User: The target is a bacterial nucleoid-associated protein of the YbaB/EbfC family, and the binder is an 89-residue minibinder.

Target: MFDKMKQLMELKKQADQIKRELDAITTEVSEVPGVKVVVTGSQSFRSIEIDGELLNVDNKRRLEGDLLRSVNAAIKKSQQLAAQKMKDVMPGLPGF

Starting design: SVAEELIDEAYDGIGEVLADGSLNNSEKIDAVDDVLDDKQEQFIEKQREKVEAAGGPGNGAAMIAANMAITEFNLELFIIRVLFPKMLN

Predicted complex (target, then binder):
């Protein structure tokens, strides 16, 4: 019982540490011209920048499409970063 | 939040698996996978309920928010899925 509680606490600690490390990794995604998205390895969005030239009523549908593509690309990049982190951790992780 | 509550429940379930002296390591891994699958299913259902409350799948903003939340939750579960078997070795 005591050893099992220690194992659970160590699992939580290590999972939290990995999540913090992923949150500290940022990447900038410029999928379409004039839209820039910054996302973490933990799939947290930090910023979206849109060129002012794109902000007019005639571009509404185009901009909505550009944003959708940009967000989806950012999520995909974030997932790739997380997968690589876990791949690196898995081969080098000794037993607890 | 719903995500935090389900993760807390997942760790409670893992604790019960670890305390079960009748399970070998392979059985513990399977049992933990079942706990995590159950929480994943519950979280997905909560997101479906939110989309329906917002007018259904035709609400693009609600669908995007739900998918982003599910993806983030799945990452947290994935970390646990990778770590738990390593802990037992």
């Amino acid at each position: 019982m005591f050893d099992k509680m220690k194992q659970l606490m160590e699992l939580k600690k290590q999972a939290d540490q990995i999540k913090r490390e992923l949150d500290a990794i940022t990447t900038e995604v410029s999928e379409v011209p004039g839209v820039k998205v910054v996302v973490t390895g933990s799939q947290s969005f930090r910023s979206i920048e849109i060129d002012g030239e794109l902000l007019n009523v005639d571009n509404k549908r185009r901009l909505e499409g550009d944003l959708l593509r940009s967000v989806n690309a950012a999520i995909k990049k974030s997932q790739q970063l997380a997968a690589q982190k876990m791949k690196d951790v898995m081969p080098g992780l000794p037993g607890f | 939040s719903v995500a935090e509550e389900l993760i807390d429940e997942a760790y409670d379930g893992i604790g019960e698996v670890l305390a079960d002296g009748s399970l070998n390591n392979s059985e513990k891994i399977d049992a933990v996978d079942d706990v995590l699958d159950d929480k994943q299913e519950q979280f997905i259902e909560k997101q479906r309920e939110k989309v329906e409350a917002a007018g259904g799948p035709g609400n693009g903003a609600a669908m995007i928010a739900a998918n982003m939340a599910i993806t983030e939750f799945n990452l947290e579960l994935f970390i646990i899925r990778v770590l738990f078997p390593k802990m037992l070795n």

How does this design sit on the target?

Expert: All structures and binding effects described here are computed predictions, not measurements. From the binder's first helix, Tyr11, Ile14 and Leu18 cover the target's helix around Leu8 and Leu11. Lys28, in the binder's second helix, lies near target Lys4.

The binder's third helix supplies the rest. Its Met68 meets target Phe45, and its Glu76 forms a salt bridge with target Lys19. Its Leu75, Phe78, Ile79, Val82, Leu83 and Met87 rest on a largely nonpolar target surface that includes Leu11, Ala15, Ile18, Leu22 and Met86.

User: If V82W goes into the binder, is the complex more or less stable?

Expert: About equally stable, by prediction. Binder Val82 touches target Met86 and Met90, and tryptophan keeps both while reaching Ile18. Elsewhere some contacts form and others disappear, including the salt bridge, so the changes may cancel. The start remains the working design, the best so far, on which the next mutant is built.

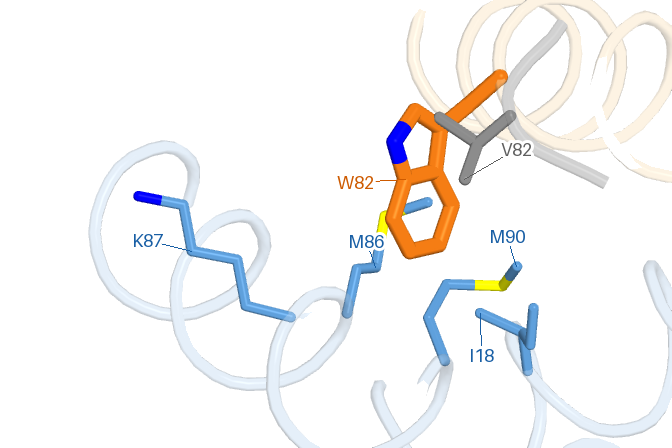
V82W is shown with the old side chain in gray, the new one in orange, and target Ile18, Met86 and Met90 in blue. The close-ups each come from a single predicted structure, whose polar contacts are dashed; some don't hold up in repeat predictions, and the text doesn't count them.

User: Is L18M an upgrade?

Expert: No, more of a predicted sidegrade. At this first-helix position, leucine and methionine both lie against target Lys4, Gln7 and Leu8. Similar in size and both nonpolar, they seem to do the same job. Leucine stays.

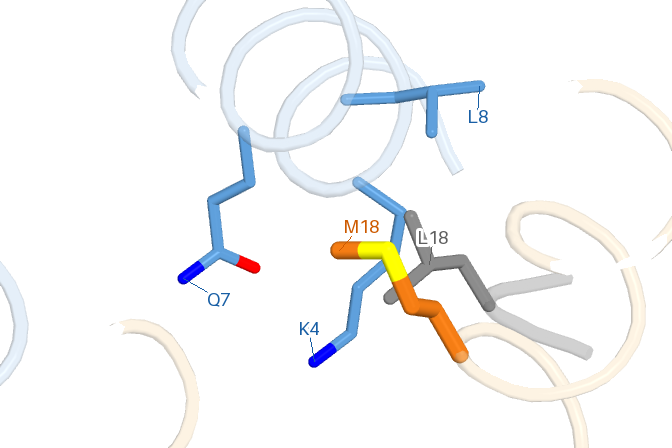
L18M is shown beside target Lys4, Gln7 and Leu8.

User: Is the N67K mutant a weaker or stronger partner for the target?

Expert: Stronger, the predictions suggest. Asn67, in the binder's third helix, has no lasting contact with the target. Lysine donates a hydrogen bond to target Asn72 and leans on Ile75, probably because its long carbon chain can cover nonpolar surface while carrying its amine to a polar partner.

Binder Ile64 also picks up target Leu67 and Val71, and binder Met68 reaches Val71, although the salt bridge and binder Leu18's contact with target Lys4 are lost. N67K joins the working design.

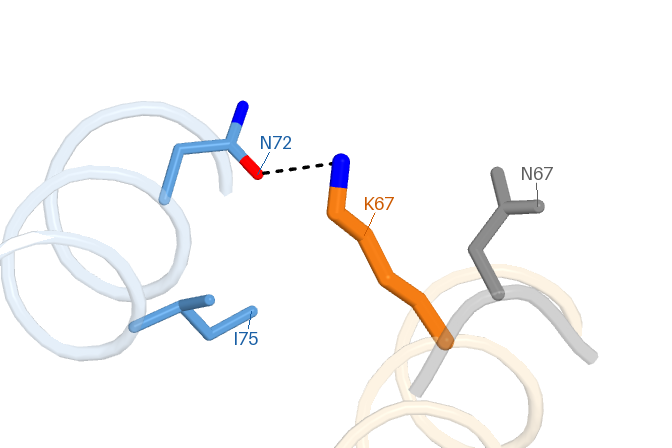
N67K is shown with target Asn72 and Ile75.

User: Is E76Q likely to compromise the binder's hold?

Expert: Unlikely; the modelled hold stays about the same. In the working design, Glu76 rests against target Lys19 without a salt bridge and sits near the negative target Asp16. Glutamine removes that like-charge pairing and still touches Lys19, which suggests the repulsion costs little. Glutamate stays.

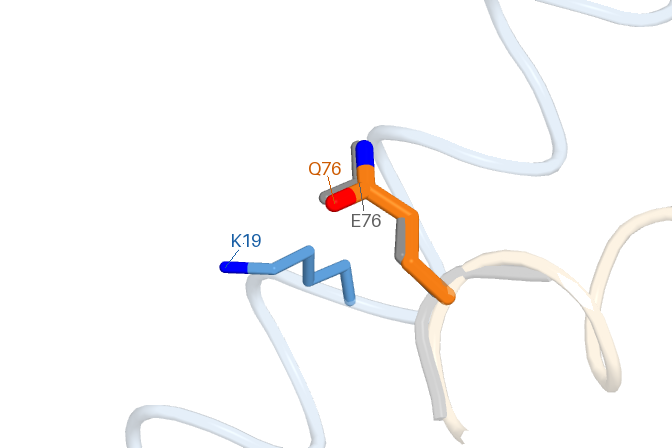
E76Q is shown next to target Lys19.

User: With M68W in the binder, is the complex more or less stable?

Expert: Less stable, as computed. Binder Met68 lies against target Phe45 and Val71. Tryptophan keeps these and adds Ile75, and the salt bridge returns, but binder Ile64 loses target Leu67, Leu68 and Val71. The rigid ring may prop this stretch of helix away from the target. The replacement is dropped.

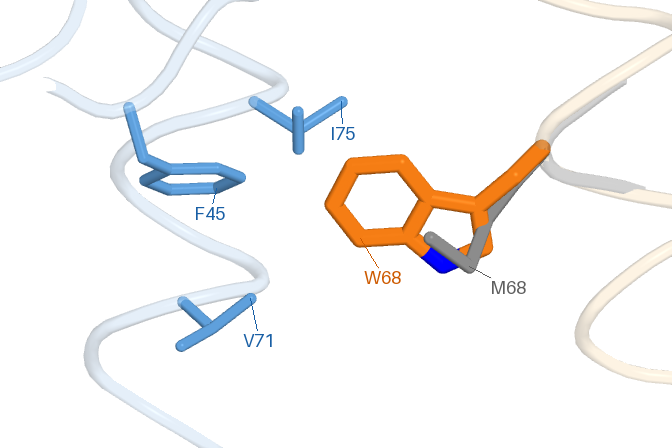
M68W is shown with target Phe45, Val71 and Ile75, with the old binder laid onto the new pose.

User: Is I79Y an upgrade?

Expert: No, a predicted downgrade. Binder Ile79 nestles among target Ala15, Ile18 and Lys19. Tyrosine gives up Ala15 and extends to Leu22 and Phe96, while binder Val82 parts from target Met86 and Met90. The salt bridge reappears, but a long aromatic side chain probably disturbs the close fit here. Isoleucine stays.

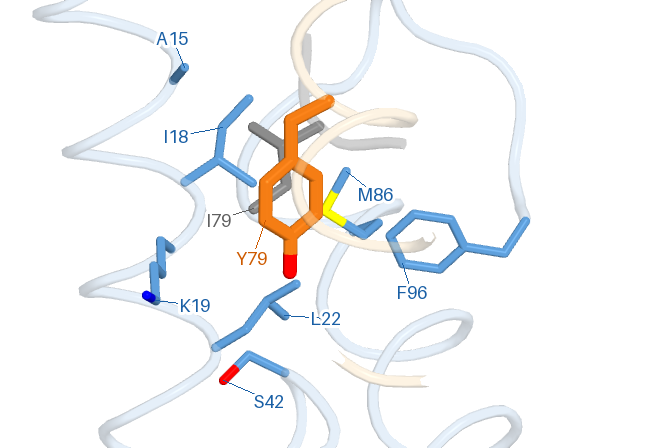
I79Y is shown among target Ala15, Ile18, Lys19, Leu22, Met86 and Phe96.

User: Does K86V make a weaker or stronger partner?

Expert: Apparently neither, in the predictions. Lys86, near the end of the binder's third helix, hydrogen-bonds to the backbone of target Val89. Valine exchanges that bond for nonpolar contact with target Met90 and Leu93, seemingly an even trade. The working design keeps lysine.

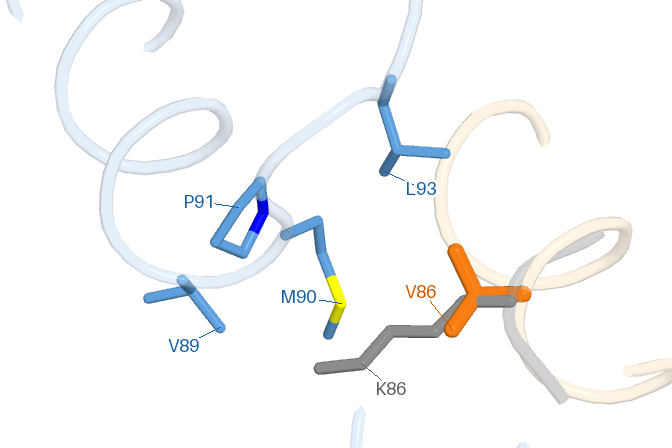
K86V is shown beside target Val89, Met90 and Leu93.

User: Would G60R compromise the hold on the target?

Expert: Unlikely; the hold is expected to tighten. Gly60, early in the binder's third helix, makes no steady contact, whereas arginine reaches target Glu64. A positive side chain plausibly suits this acidic neighbor, although no salt bridge is modelled. Replacing a flexible glycine may also steady the helix. The working design now carries N67K/G60R.

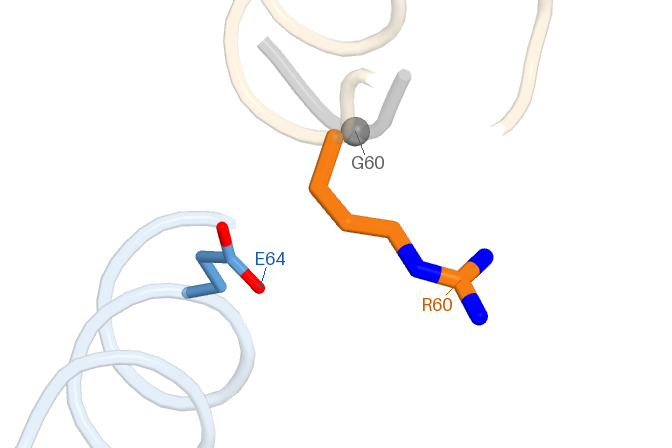
G60R is shown with target Glu64.

User: If M68L goes in, is the complex more or less stable?

Expert: Less stable, by prediction. In the current working design, Met68 touches target Phe45, Ile48 and Val71. Leucine keeps Phe45 but swaps the others for Ile75. Binder Arg60 loses target Glu64, and binder Ile64 loses target Leu67 and Val71.

Gains farther along the helix, including the salt bridge and a hydrogen bond from binder Thr71 to target Gln43, evidently do not compensate. As with tryptophan, shape seems to matter more than simply being nonpolar. Methionine stays.

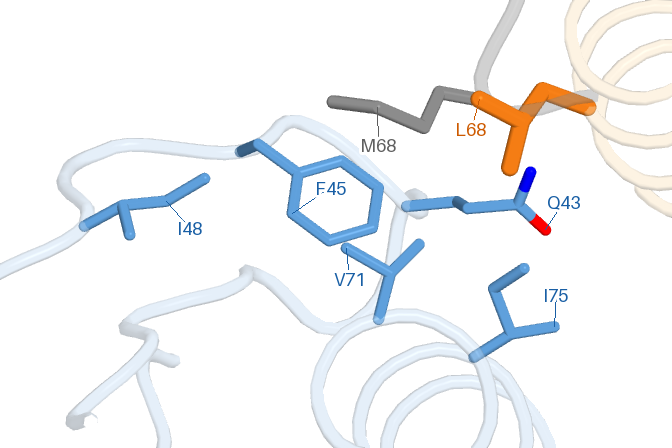
M68L is shown among target Gln43, Phe45, Ile48, Val71 and Ile75.

User: Does L83I count as an upgrade?

Expert: No, it is computed to be a sidegrade. Binder Leu83 sits against target Leu11, Gln14, Ala15, Ile18 and Met90. Isoleucine retains all but Met90, and binder Ile80 gains target Leu11. This patch appears to accept either isomer, and leucine remains.

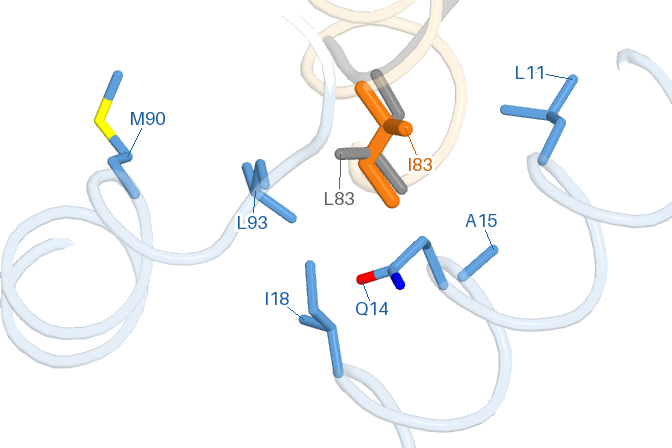
L83I is shown with target Leu11, Gln14, Ala15, Ile18 and Met90.

User: Is the D8N mutant a weaker or stronger partner?

Expert: Neither, as modelled. Asp8, in the binder's first helix, only grazes target Lys12, as does asparagine, so the charge probably contributes little. Binder Val82 loses target Met86 and Met90 in this mutant too, and the contacts do not explain why that carries no clear cost. Aspartate stays.

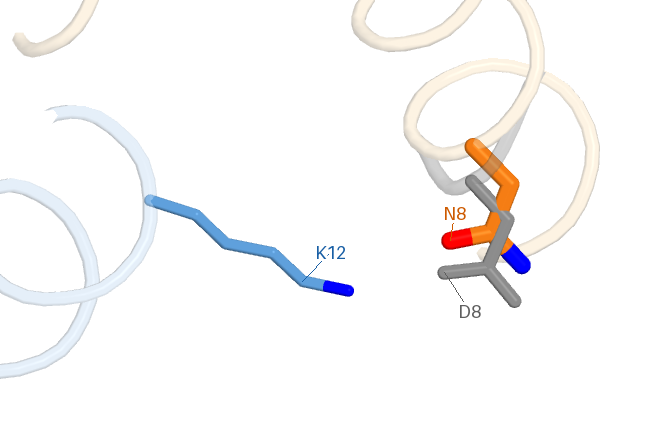
D8N is shown near target Lys12.

User: Is M68I likely to compromise the hold?

Expert: Yes, the predicted hold loosens. Isoleucine keeps methionine's contacts with target Phe45 and Val71 but misses Ile48, while binder Phe78 gains target Met86. Binder Ile64 keeps its partners this time, so losing them cannot explain every result at position 68. A likelier common thread is that flexible, unbranched methionine fits where branched or bulky side chains do not. It stays.

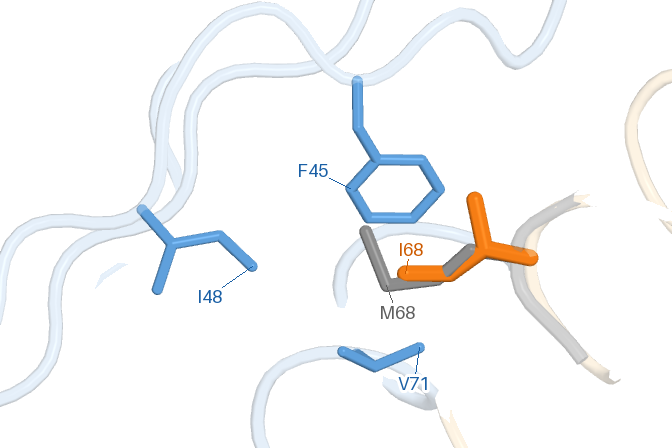
M68I is shown with target Phe45, Ile48 and Val71.

User: With K28Q, is the complex more or less stable?

Expert: About equally stable, according to the predictions. Binder Lys28 is close to the similarly positive target Lys4. Glutamine removes the charge but finds no regular partner, and water may already screen the repulsion. The replacement is not kept.

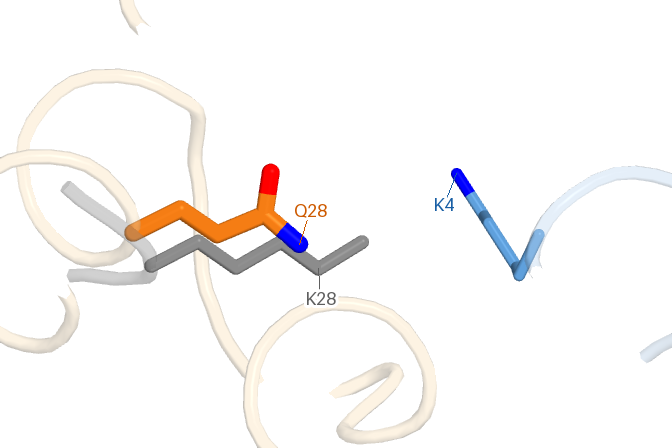
K28Q is shown with target Lys4.

User: Is D8H an upgrade?

Expert: No, a sidegrade in the modelling. Histidine loses the faint contact between binder Asp8 and target Lys12. Together with the asparagine result, this suggests a peripheral position. The working design is unchanged.

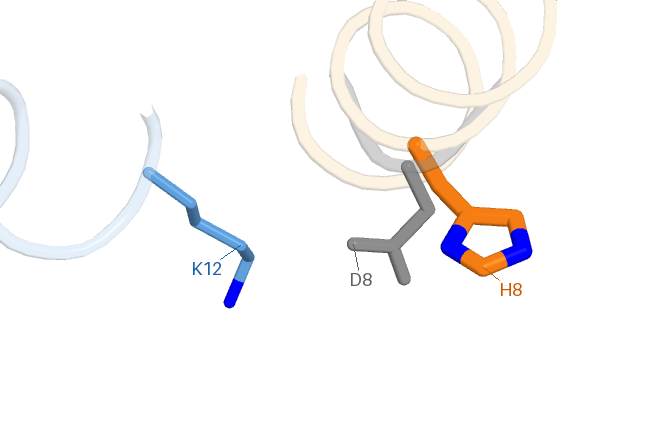
D8H is shown with target Lys12.

User: Does L75E give a weaker or stronger partner?

Expert: Apparently neither, as computed. Binder Leu75 now lies along target Ser42 and Gln43, and glutamate meets the same residues. Replacing leucine with a charge is often costly, but this polar loop may leave the carboxylate access to water. Leucine stays.

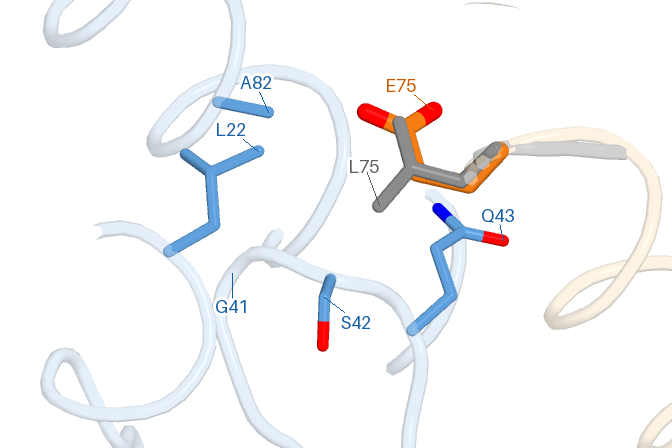
L75E is shown beside target Leu22, Ser42 and Gln43.

User: Would K86W compromise the binder's hold?

Expert: Unlikely; the hold is predicted to stay about the same. Binder Lys86 now rests on target Met90. Tryptophan adds target Leu93, while binder Thr71 loses target Gln43. As with valine, extra nonpolar contact with this loop seems to bring no net benefit, so lysine stays.

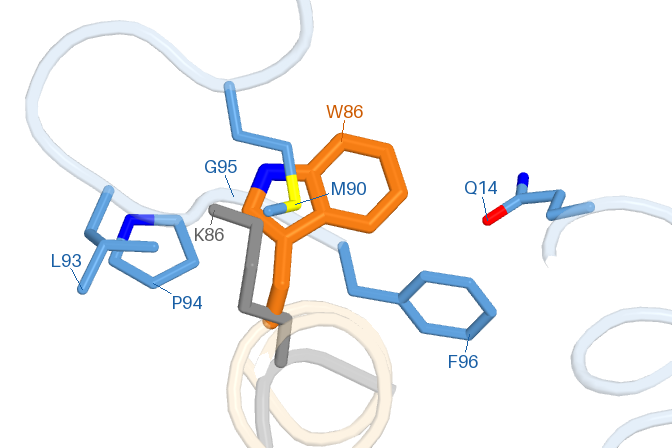
K86W is shown with target Met90, Leu93 and Phe96.

User: Which design comes out best overall?

Expert: The N67K/G60R mutant, which is predicted to be far better than the start and has a confidently modelled interface.

Its sequence: SVAEELIDEAYDGIGEVLADGSLNNSEKIDAVDDVLDDKQEQFIEKQREKVEAAGGPGNRAAMIAAKMAITEFNLELFIIRVLFPKMLN

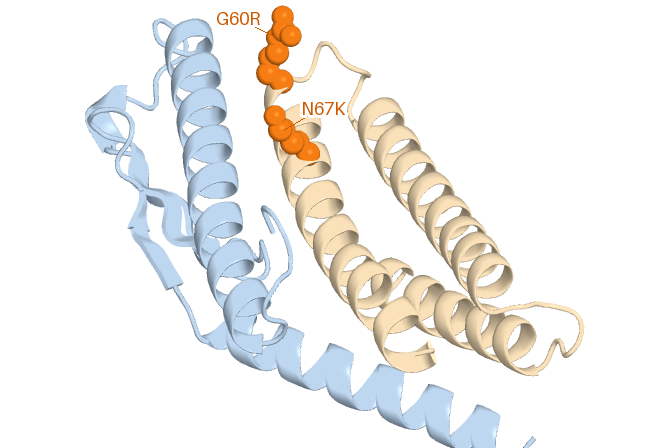
The whole final complex is shown with the target in pale blue, the binder in pale orange, and the N67K/G60R side chains as orange spheres.

User: What does this target want from a binder?

Expert: The predictions favor a long, mostly nonpolar face. Binder Tyr11, Ile14 and Leu18 cover the region around target Leu8 and Leu11, while binder Ile79, Val82 and Leu83 cover target Ala15, Ile18, Met86 and Met90. Earlier in the third helix, binder Ile64 meets target Leu67, Leu68 and Val71, and flexible methionine is preferred at binder position 68, against target Phe45, Ile48 and Val71.

Beside that patch, they favor long, positive side chains: binder Lys67 reaching target Asn72 and Ile75, and binder Arg60 reaching target Glu64. They disfavor tryptophan, leucine or isoleucine at binder position 68 and tyrosine at 79, even when new contacts or a salt bridge come with them. Binder positions 8, 18, 28, 75, 76, 82, 83 and 86 tolerate the replacements tried, with no clear predicted gain from added bulk or neutralized charge.